Target, a MoaD/ThiS family protein (possibly one domain of it) from a Candidatus Bathyarchaeota archaeon: MDKYCKHFIVVKFMAILRRTALRPIILFDINEIKLKDLIKIIVLMSNQEFNKRFVFNNLLSSDILVFINGVEIGVLNGLDTILKQGDEVIFLPVVHGGGRSYLIPL

Starting binder, a nanobody of 124 residues: QVQLVESGGGLVQAGDSLRLACAASGINLRGFDVGWFRQAPGKEREYIARISLIGGKTYYADSVKGRYTISRDNAKNTAYLQMNSLKPEDTANYYCAADVIPSTRDGTEEYDYWGQGTQVTVSS

Co-folded model of the target and the binder:
Amino acid sequence: MDKYCKHFIVVKFMAILRRTALRPIILFDINEIKLKDLIKIIVLMSNQEFNKRFVFNNLLSSDILVFINGVEIGVLNGLDTILKQGDEVIFLPVVHGGGRSYLIPL
Amino acid sequence: QVQLVESGGGLVQAGDSLRLACAASGINLRGFDVGWFRQAPGKEREYIARISLIGGKTYYADSVKGRYTISRDNAKNTAYLQMNSLKPEDTANYYCAADVIPSTRDGTEEYDYWGQGTQVTVSS
Repeated sequence: MDKYCKHFIVVKFMAILRRTALRPIILFDINEIKLKDLIKIIVLMSNQEFNKRFVFNNLLSSDILVFINGVEIGVLNGLDTILKQGDEVIFLPVVHGGGRSYLIPL
Repeated sequence: QVQLVESGGGLVQAGDSLRLACAASGINLRGFDVGWFRQAPGKEREYIARISLIGGKTYYADSVKGRYTISRDNAKNTAYLQMNSLKPEDTANYYCAADVIPSTRDGTEEYDYWGQGTQVTVSS
């Protein structure tokens, strides 16, 4: 049974998040989940150093942008956006002054 | 180097309880789903329990449901299998395993890391 024949939700961490993540890419075998609930799972599985940057007051830090299949969540349903098998989620911390030019994933 | 080490096996009588432990080193179990398997001599390995980090969801095979409880203690980097009301047919070598892909599915049997096993023998 070949695990990569399945359609997973794929989570990728960029920049500073990548350095402290337990894994730079996490595969989730979940049929469907709200983004905010997936973020809670990520917090539970992550170390303190990662979480200091990832969350603030139990919410995703406001200076982290999230892309689902290349689309920023503000154009979707924000943290209530529903993820399905095969979706790619990118967490990109914003650097001051330069964040938007950097947010076009290729 | 990743190791999973089972302990707590032994010889017990029917109706007894045992608690198996699976101590991990080289990984943090908080980032993995954990499963338990057993294999009796001359039989195929049986998938008997799983605990997922997704919502703490658990799975139990029908052969052990109601009698076995899987749990974990992330602070001790250890997973547990509480086995109650043991029967002679529970006699087997018990293995823990860790899966790098967290899942909401019950029947995932592909695991990345395996322990060497601990023997449980239940006499009548």

The site takes in the target's strand at Leu27 and Phe28, the following loop from Asp29 to Asn31, a helix bearing Ile41, Leu44 and Met45, and nearby Lys3, Phe8 and Arg23. The nanobody's CDR3 lies along the strand and loop, CDR2 faces Ile30 and the helix, and CDR1 reaches Arg23 and Leu44. Residues are numbered sequentially along each chain, not by an antibody scheme.

All structures and binding outcomes here are computed, and none comes from an experiment. Each step makes one mutation in the template, meaning the best design up to that point.

## Step 1: Pro102Val

Pro102Val, in CDR3, is predicted to diminish binding sharply. The proline rests against the target's Phe28 and forms a backbone-to-backbone hydrogen bond with Asp29. With valine, the model finds no reliable placement for the nanobody. Proline's ring restricts the backbone, so it may hold CDR3 in a shape that suits this stretch of the target.

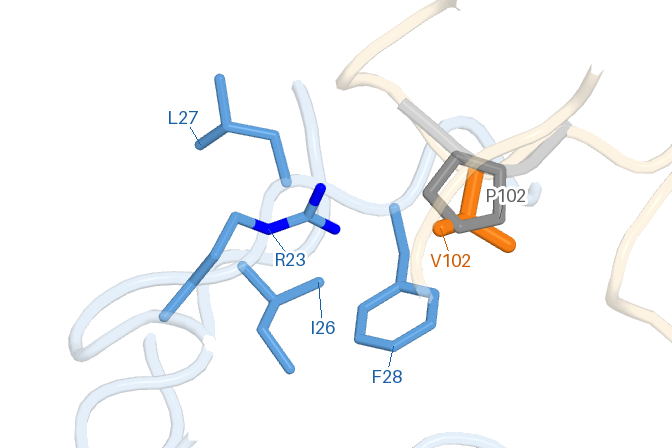
Pro102Val near target Arg23, Leu27 and Phe28, with the old side chain in gray, the new one in orange and the target's residues in blue. Only one of the repeated predictions is pictured each time, with dashes for its possible hydrogen bonds; only those that persist from model to model count as bonds in the text.

## Step 2: Leu53Ile

Leu53Ile, in CDR2, is predicted to boost binding. Leucine only grazes Ile41 and Met45 on the target's helix, whereas isoleucine settles against Met45. The two side chains are equally large and nonpolar, but isoleucine branches closer to the backbone, which probably puts its bulk where the methionine can meet it. This design becomes the template.

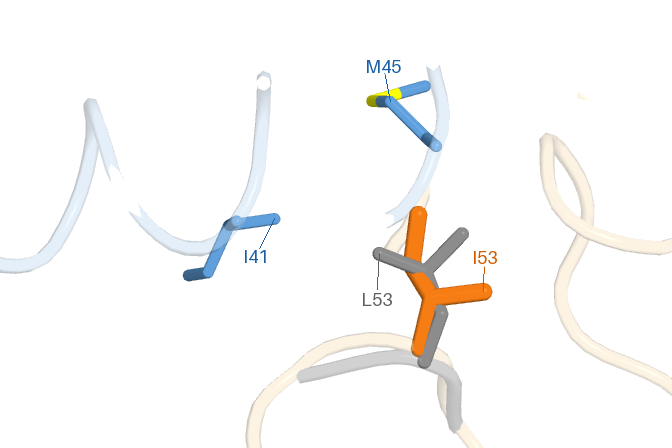
Leu53Ile with target Ile41 and Met45.

## Step 3: Val100Ile

With Val100Ile, in CDR3, predicted binding stays about level. Both residues lie against the target's Arg23 and hydrogen-bond to it through their own backbone. That bond needs no particular side chain, and isoleucine's extra carbon finds no new partner. The template keeps valine.

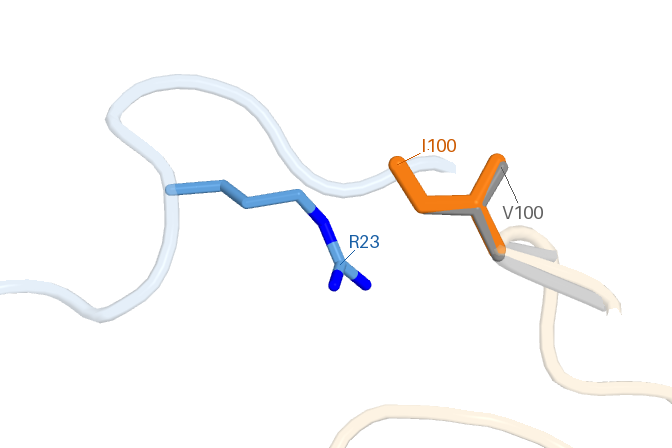
Val100Ile beside target Arg23.

## Step 4: Ser103Tyr

Ser103Tyr is predicted to diminish binding greatly. In the template, this CDR3 serine sits against the target's Asp29 and hydrogen-bonds to it. The tyrosine variant yields no dependable model of the complex. Tyrosine also has a hydroxyl, but carries it at the far end of a ring, so it is unlikely to reproduce serine's close fit.

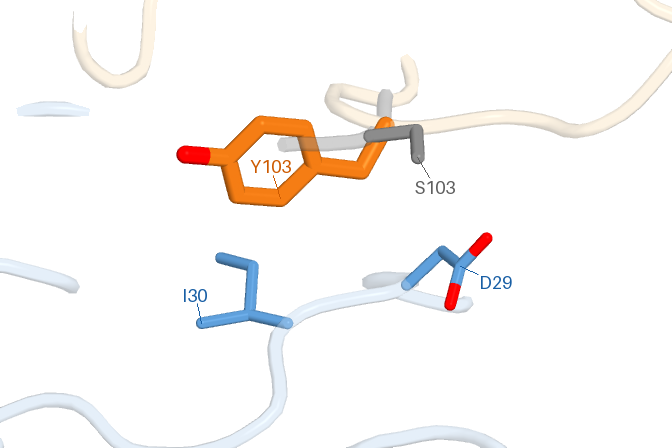
Ser103Tyr with target Asp29 and Ile30.

## Step 5: Arg105Ser

Arg105Ser, also in CDR3, makes little difference to predicted binding. The arginine lies against the target's Asp29 and forms a salt bridge with it, but also comes near the positive charge of Lys6. Serine hardly reaches either. Losing an attraction and a repulsion together may even out, or the salt bridge may be worth little. Arginine stays.

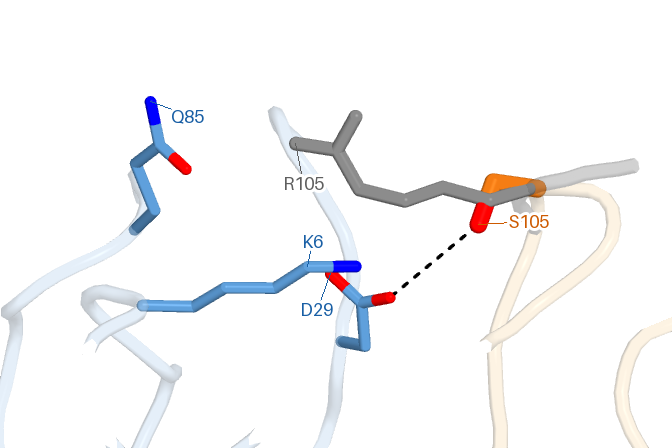
Arg105Ser among target Lys6, Asp29 and Gln85.

## Step 6: Ile101Leu

Ile101Leu is expected to diminish binding by a wide margin. This CDR3 isoleucine nestles among the target's Phe8, Leu27, Phe28 and Asp29, a largely hydrophobic patch, and with leucine the binding pose becomes uncertain. Since size and hydrophobicity are preserved, shape is the likely issue. Isoleucine's early branch may both fit the patch and favor an extended backbone beside the target's strand.

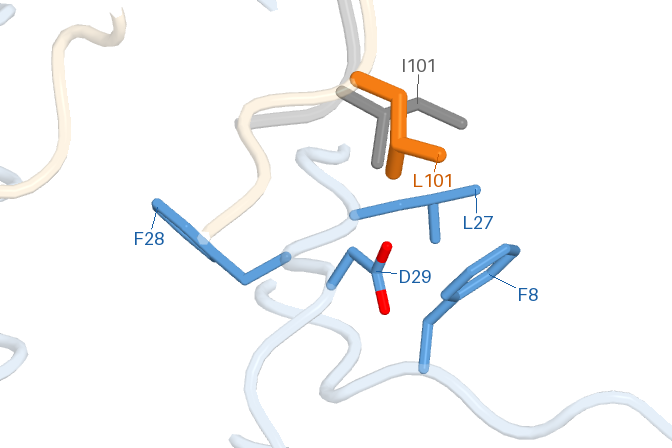
Ile101Leu with target Phe8, Leu27, Phe28 and Asp29.

## Step 7: Ser103Asp

For Ser103Asp, the prediction is greatly diminished binding. Serine's hydroxyl can donate a hydrogen bond to the target's Asp29, while a charged aspartate side chain cannot and would bring a second negative charge close by. No trustworthy pose emerges, so the repulsion is an inference. Together with tyrosine, this suggests a need for a small, neutral donor.

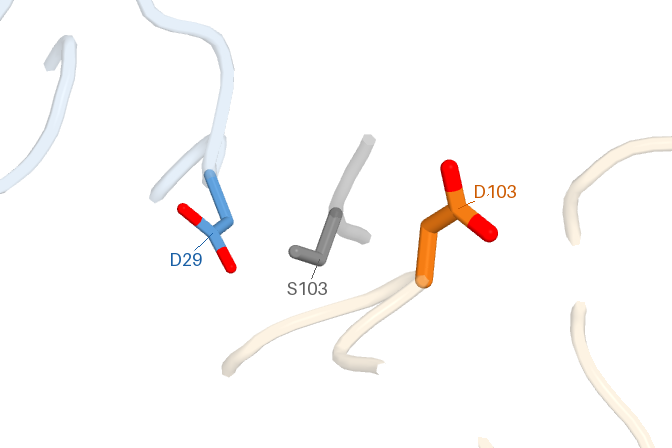
Ser103Asp next to target Asp29.

## Step 8: Glu110Leu

Glu110Leu, late in CDR3, is predicted to diminish binding. The glutamate touches the target's Lys3 in the starting design but has no consistent partner in the current template. Leucine does lean on Lys3, while the binder's Ile101 loses contact with the target's Phe28. A peripheral contact may be coming at the expense of a central one, and the mutation is dropped.

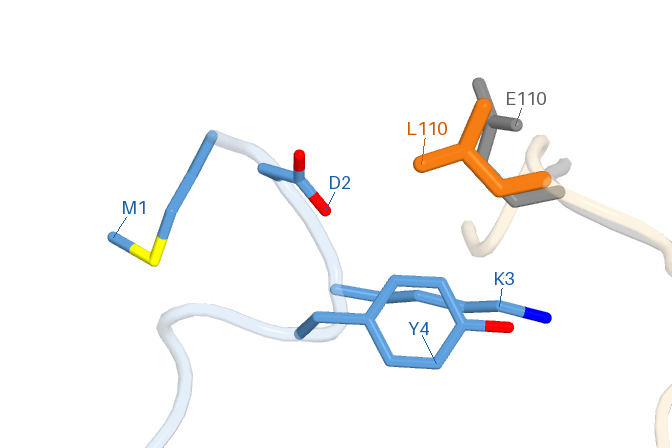
Glu110Leu by the target's N-terminal Met1, Asp2, Lys3 and Tyr4.

## Step 9: Arg105Trp

Arg105Trp brings a steep fall in predicted binding. Tryptophan gives up arginine's contacts with the target's Asp29 and lies against Lys6, and elsewhere the binder's Arg30 picks up the target's Leu22. The missing salt bridge alone cannot explain the result, because serine loses it at no evident cost. More likely, the large, rigid ring is hard to accommodate here.

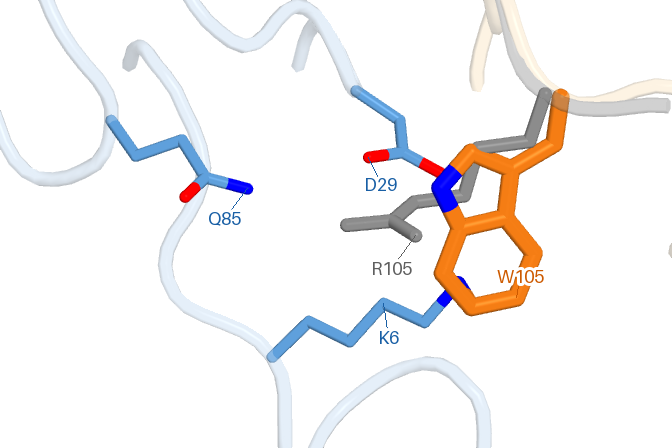
Arg105Trp with target Lys6, Asp29 and Gln85.

## Step 10: Arg30Ile

Arg30Ile, in CDR1, is predicted to diminish binding severely. In the template, the arginine stretches across the target's Met45 and Asn47, where the helix gives way to a loop. The isoleucine variant cannot be placed with confidence. A long side chain with a polar tip plausibly suits this mixed surface better than a short, entirely nonpolar one.

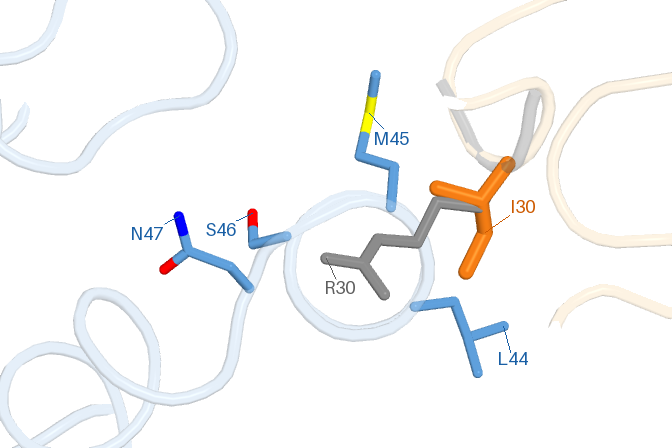
Arg30Ile overlaid on the template's pose, with target Leu44, Met45, Ser46 and Asn47.

## Step 11: Gly31Val

Gly31Val, at the next CDR1 position, greatly diminishes predicted binding. Glycine's backbone hydrogen-bonds to the target's Arg23. Valine keeps that bond and adds contact with Leu22, Arg23 and Met45, so the contacts do not account for the loss. The loop may need a backbone conformation that comes easily to glycine, or the added side chain may crowd the space.

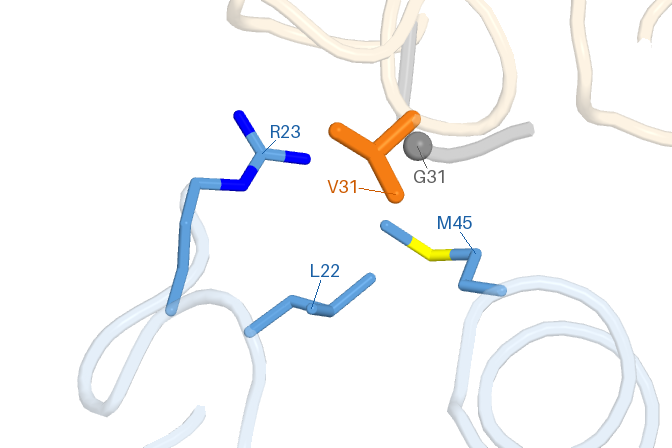
Gly31Val among target Leu22, Arg23 and Met45.

## Step 12: Ser103Pro

Ser103Pro is predicted to diminish binding heavily. Serine's hydrogen bond to the target's Asp29 has no possible counterpart in proline, which lacks both a hydroxyl and a backbone NH, and the modelled pose is unreliable. Tyrosine, aspartate and proline differ widely, but each removes the short hydroxyl side chain, which is probably what matters.

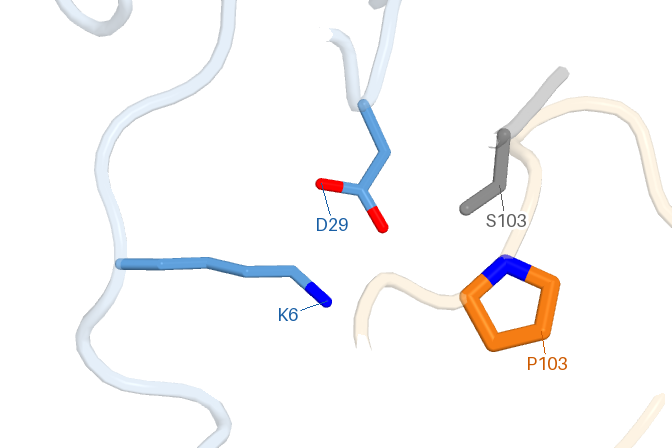
Ser103Pro superimposed on the template's pose, near target Lys6 and Asp29.

## Step 13: Ile54Arg

With Ile54Arg, in CDR2, expected binding is much diminished. The isoleucine fits against the target's Ile30 and Ile41, spanning loop and helix, whereas the arginine variant has no well-defined pose. Those two hydrocarbon side chains offer nothing to pair with a charge, so the likely cost is a hydrophobic contact exchanged for a poorly matched polar group.

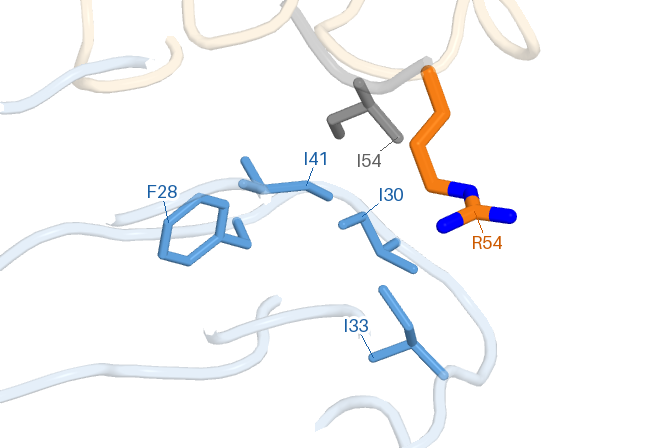
Ile54Arg with target Phe28, Ile30, Ile33 and Ile41.

## Step 14: Pro102Val

Pro102Val, now made in the template carrying Ile53, is again predicted to diminish binding sharply. This time there is a pose to examine. Valine keeps proline's contacts with the target's Phe28 and Asp29 and adds a backbone-to-backbone hydrogen bond with Leu27.

Its CDR3 neighbors fare worse: Val100 no longer rests on Arg23, Ile101 leaves Phe28, and Thr104 loses its backbone bond with Asp29. This supports the idea that proline positions the surrounding loop.

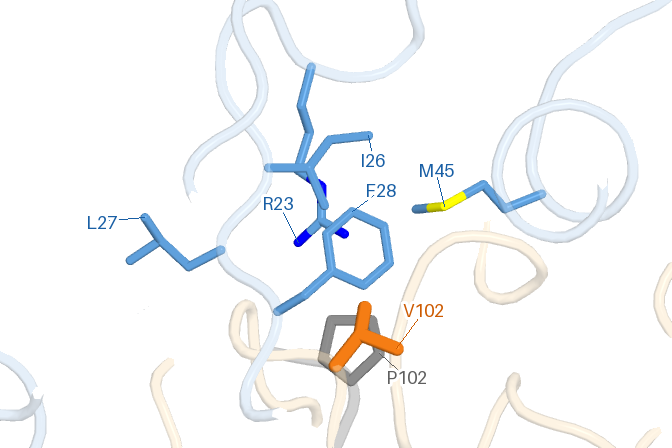
Pro102Val with target Arg23, Leu27, Phe28 and Met45.

## Step 15: Thr104Glu

Thr104Glu, in CDR3, is predicted to boost binding. Like threonine, glutamate pairs its backbone with that of the target's Asp29 and lies against Ile30. Its longer side chain also reaches the backbone of Asn31, where a carboxylate can accept a hydrogen bond. Meanwhile, the binder's Arg105 is no longer close to the target's Lys6. Either change could contribute, and this design becomes the template.

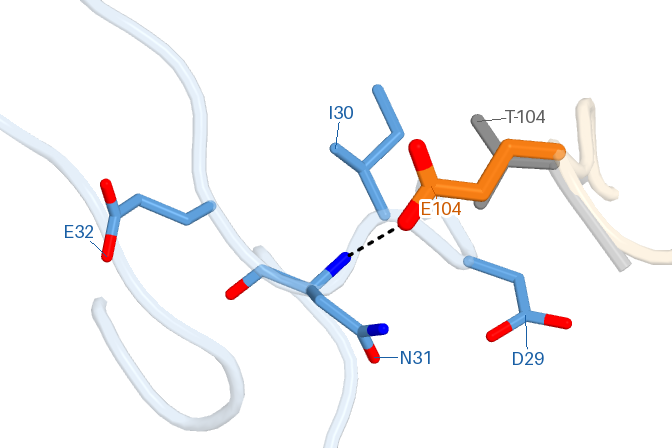
Thr104Glu along target Asp29, Ile30, Asn31 and Glu32.

## Step 16: Glu110Asp

Glu110Asp leaves predicted binding essentially unchanged. Where glutamate has no lasting contact, aspartate touches the target's Lys3 and hydrogen-bonds to it through the backbone. The binder's Asp99 also gains a salt bridge with Lys3, and Ile101 comes to rest on that lysine. However, the new aspartate sits near the target's like-charged Asp2, which may offset these gains. Glutamate is retained.

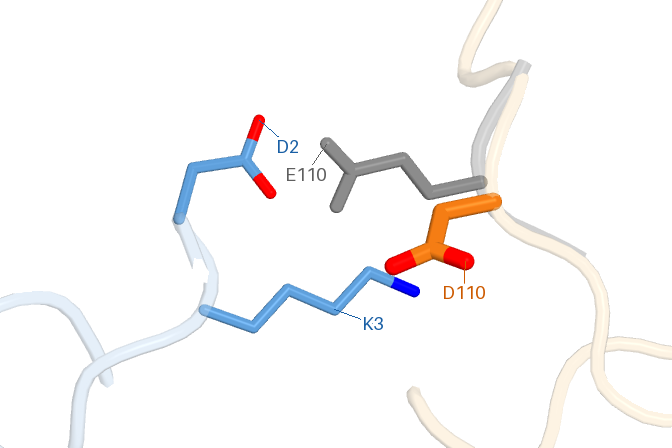
Glu110Asp beside target Asp2 and Lys3.

## Step 17: Ile54Asp

Ile54Asp carries a large predicted loss of binding. Isoleucine's hydrophobic partners, the target's Ile30 and Ile41, would now face a carboxylate that is costly to strip of water, and no convincing pose is found. As arginine fares badly too, the sign of the charge seems not to be the problem.

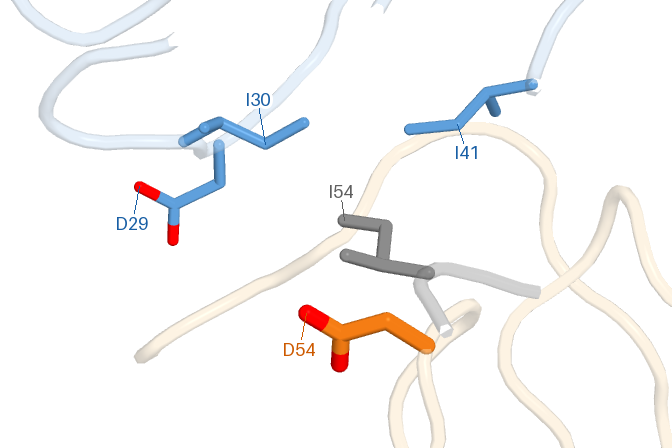
Ile54Asp with target Asp29, Ile30 and Ile41.

## Step 18: Ile54Ser

Ile54Ser is likewise predicted to diminish binding greatly. Serine is small and polar, unlikely to cover the target's Ile30 and Ile41 as isoleucine does, and the complex is again modelled without confidence. Because serine is uncharged, the simplest reading of all three substitutions is that this position needs nonpolar bulk.

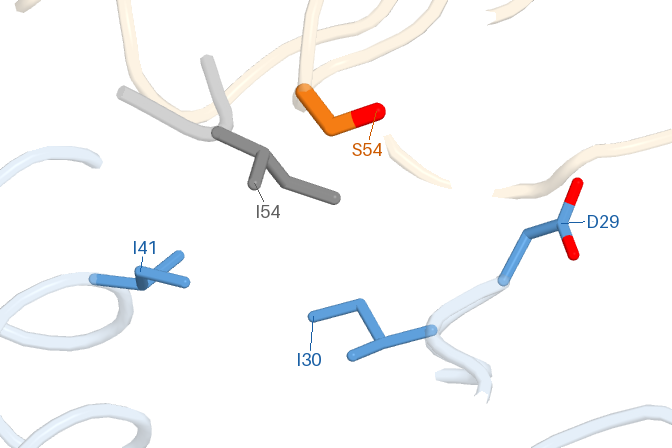
Ile54Ser near target Asp29, Ile30 and Ile41.

## The resulting design

The best design is the template from step 15, which carries Leu53Ile and Thr104Glu. It is predicted to bind far better than the starting nanobody, and its interface is modelled with confidence.

Final sequence: QVQLVESGGGLVQAGDSLRLACAASGINLRGFDVGWFRQAPGKEREYIARISIIGGKTYYADSVKGRYTISRDNAKNTAYLQMNSLKPEDTANYYCAADVIPSERDGTEEYDYWGQGTQVTVSS

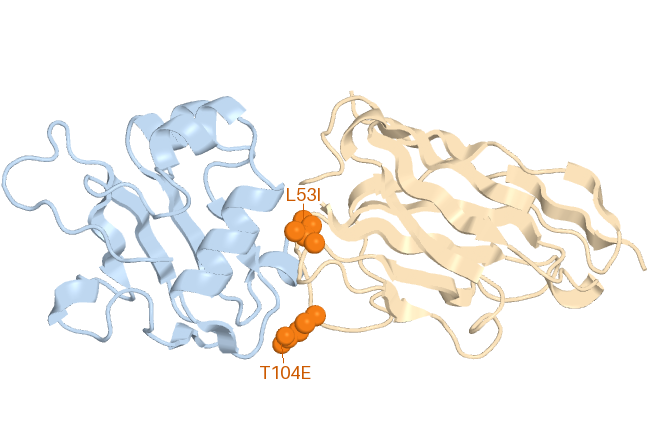
The whole final complex, with the target in pale blue, the binder in pale orange and the side chains that differ from the start as orange spheres.

## What this target wants from a binder

The predictions favor a CDR3 that follows the target from Leu27 to Asn31 closely. The binder's Ile101 covers Phe8, Leu27 and Phe28, where even leucine is a poor substitute. Pro102 appears to set the loop's shape, and Ser103 supplies a small hydrogen-bond donor for Asp29. At 104, glutamate is preferred to threonine, keeping the backbone pairing with Asp29 while reaching the backbone of Asn31.

On the helix side, the models favor branched hydrophobic side chains in CDR2: Ile53 against the target's Met45, and Ile54 against Ile30 and Ile41. In CDR1, they favor the long Arg30, which in the final design lies on Met45 and hydrogen-bonds to the backbone of Ser46, and Gly31, whose backbone bonds to Arg23.

There is some latitude at binder position 100 (valine or isoleucine), 105 (arginine or serine) and 110 (glutamate or aspartate). The predictions argue against polar or charged residues at 54, against replacing Arg30, Gly31, Ile101, Pro102 or Ser103 in the ways tried, and against tryptophan at 105 or leucine at 110. Extra contacts alone are a poor guide to predicted binding, especially when they come with the loss of CDR3's contact with the target's Phe28.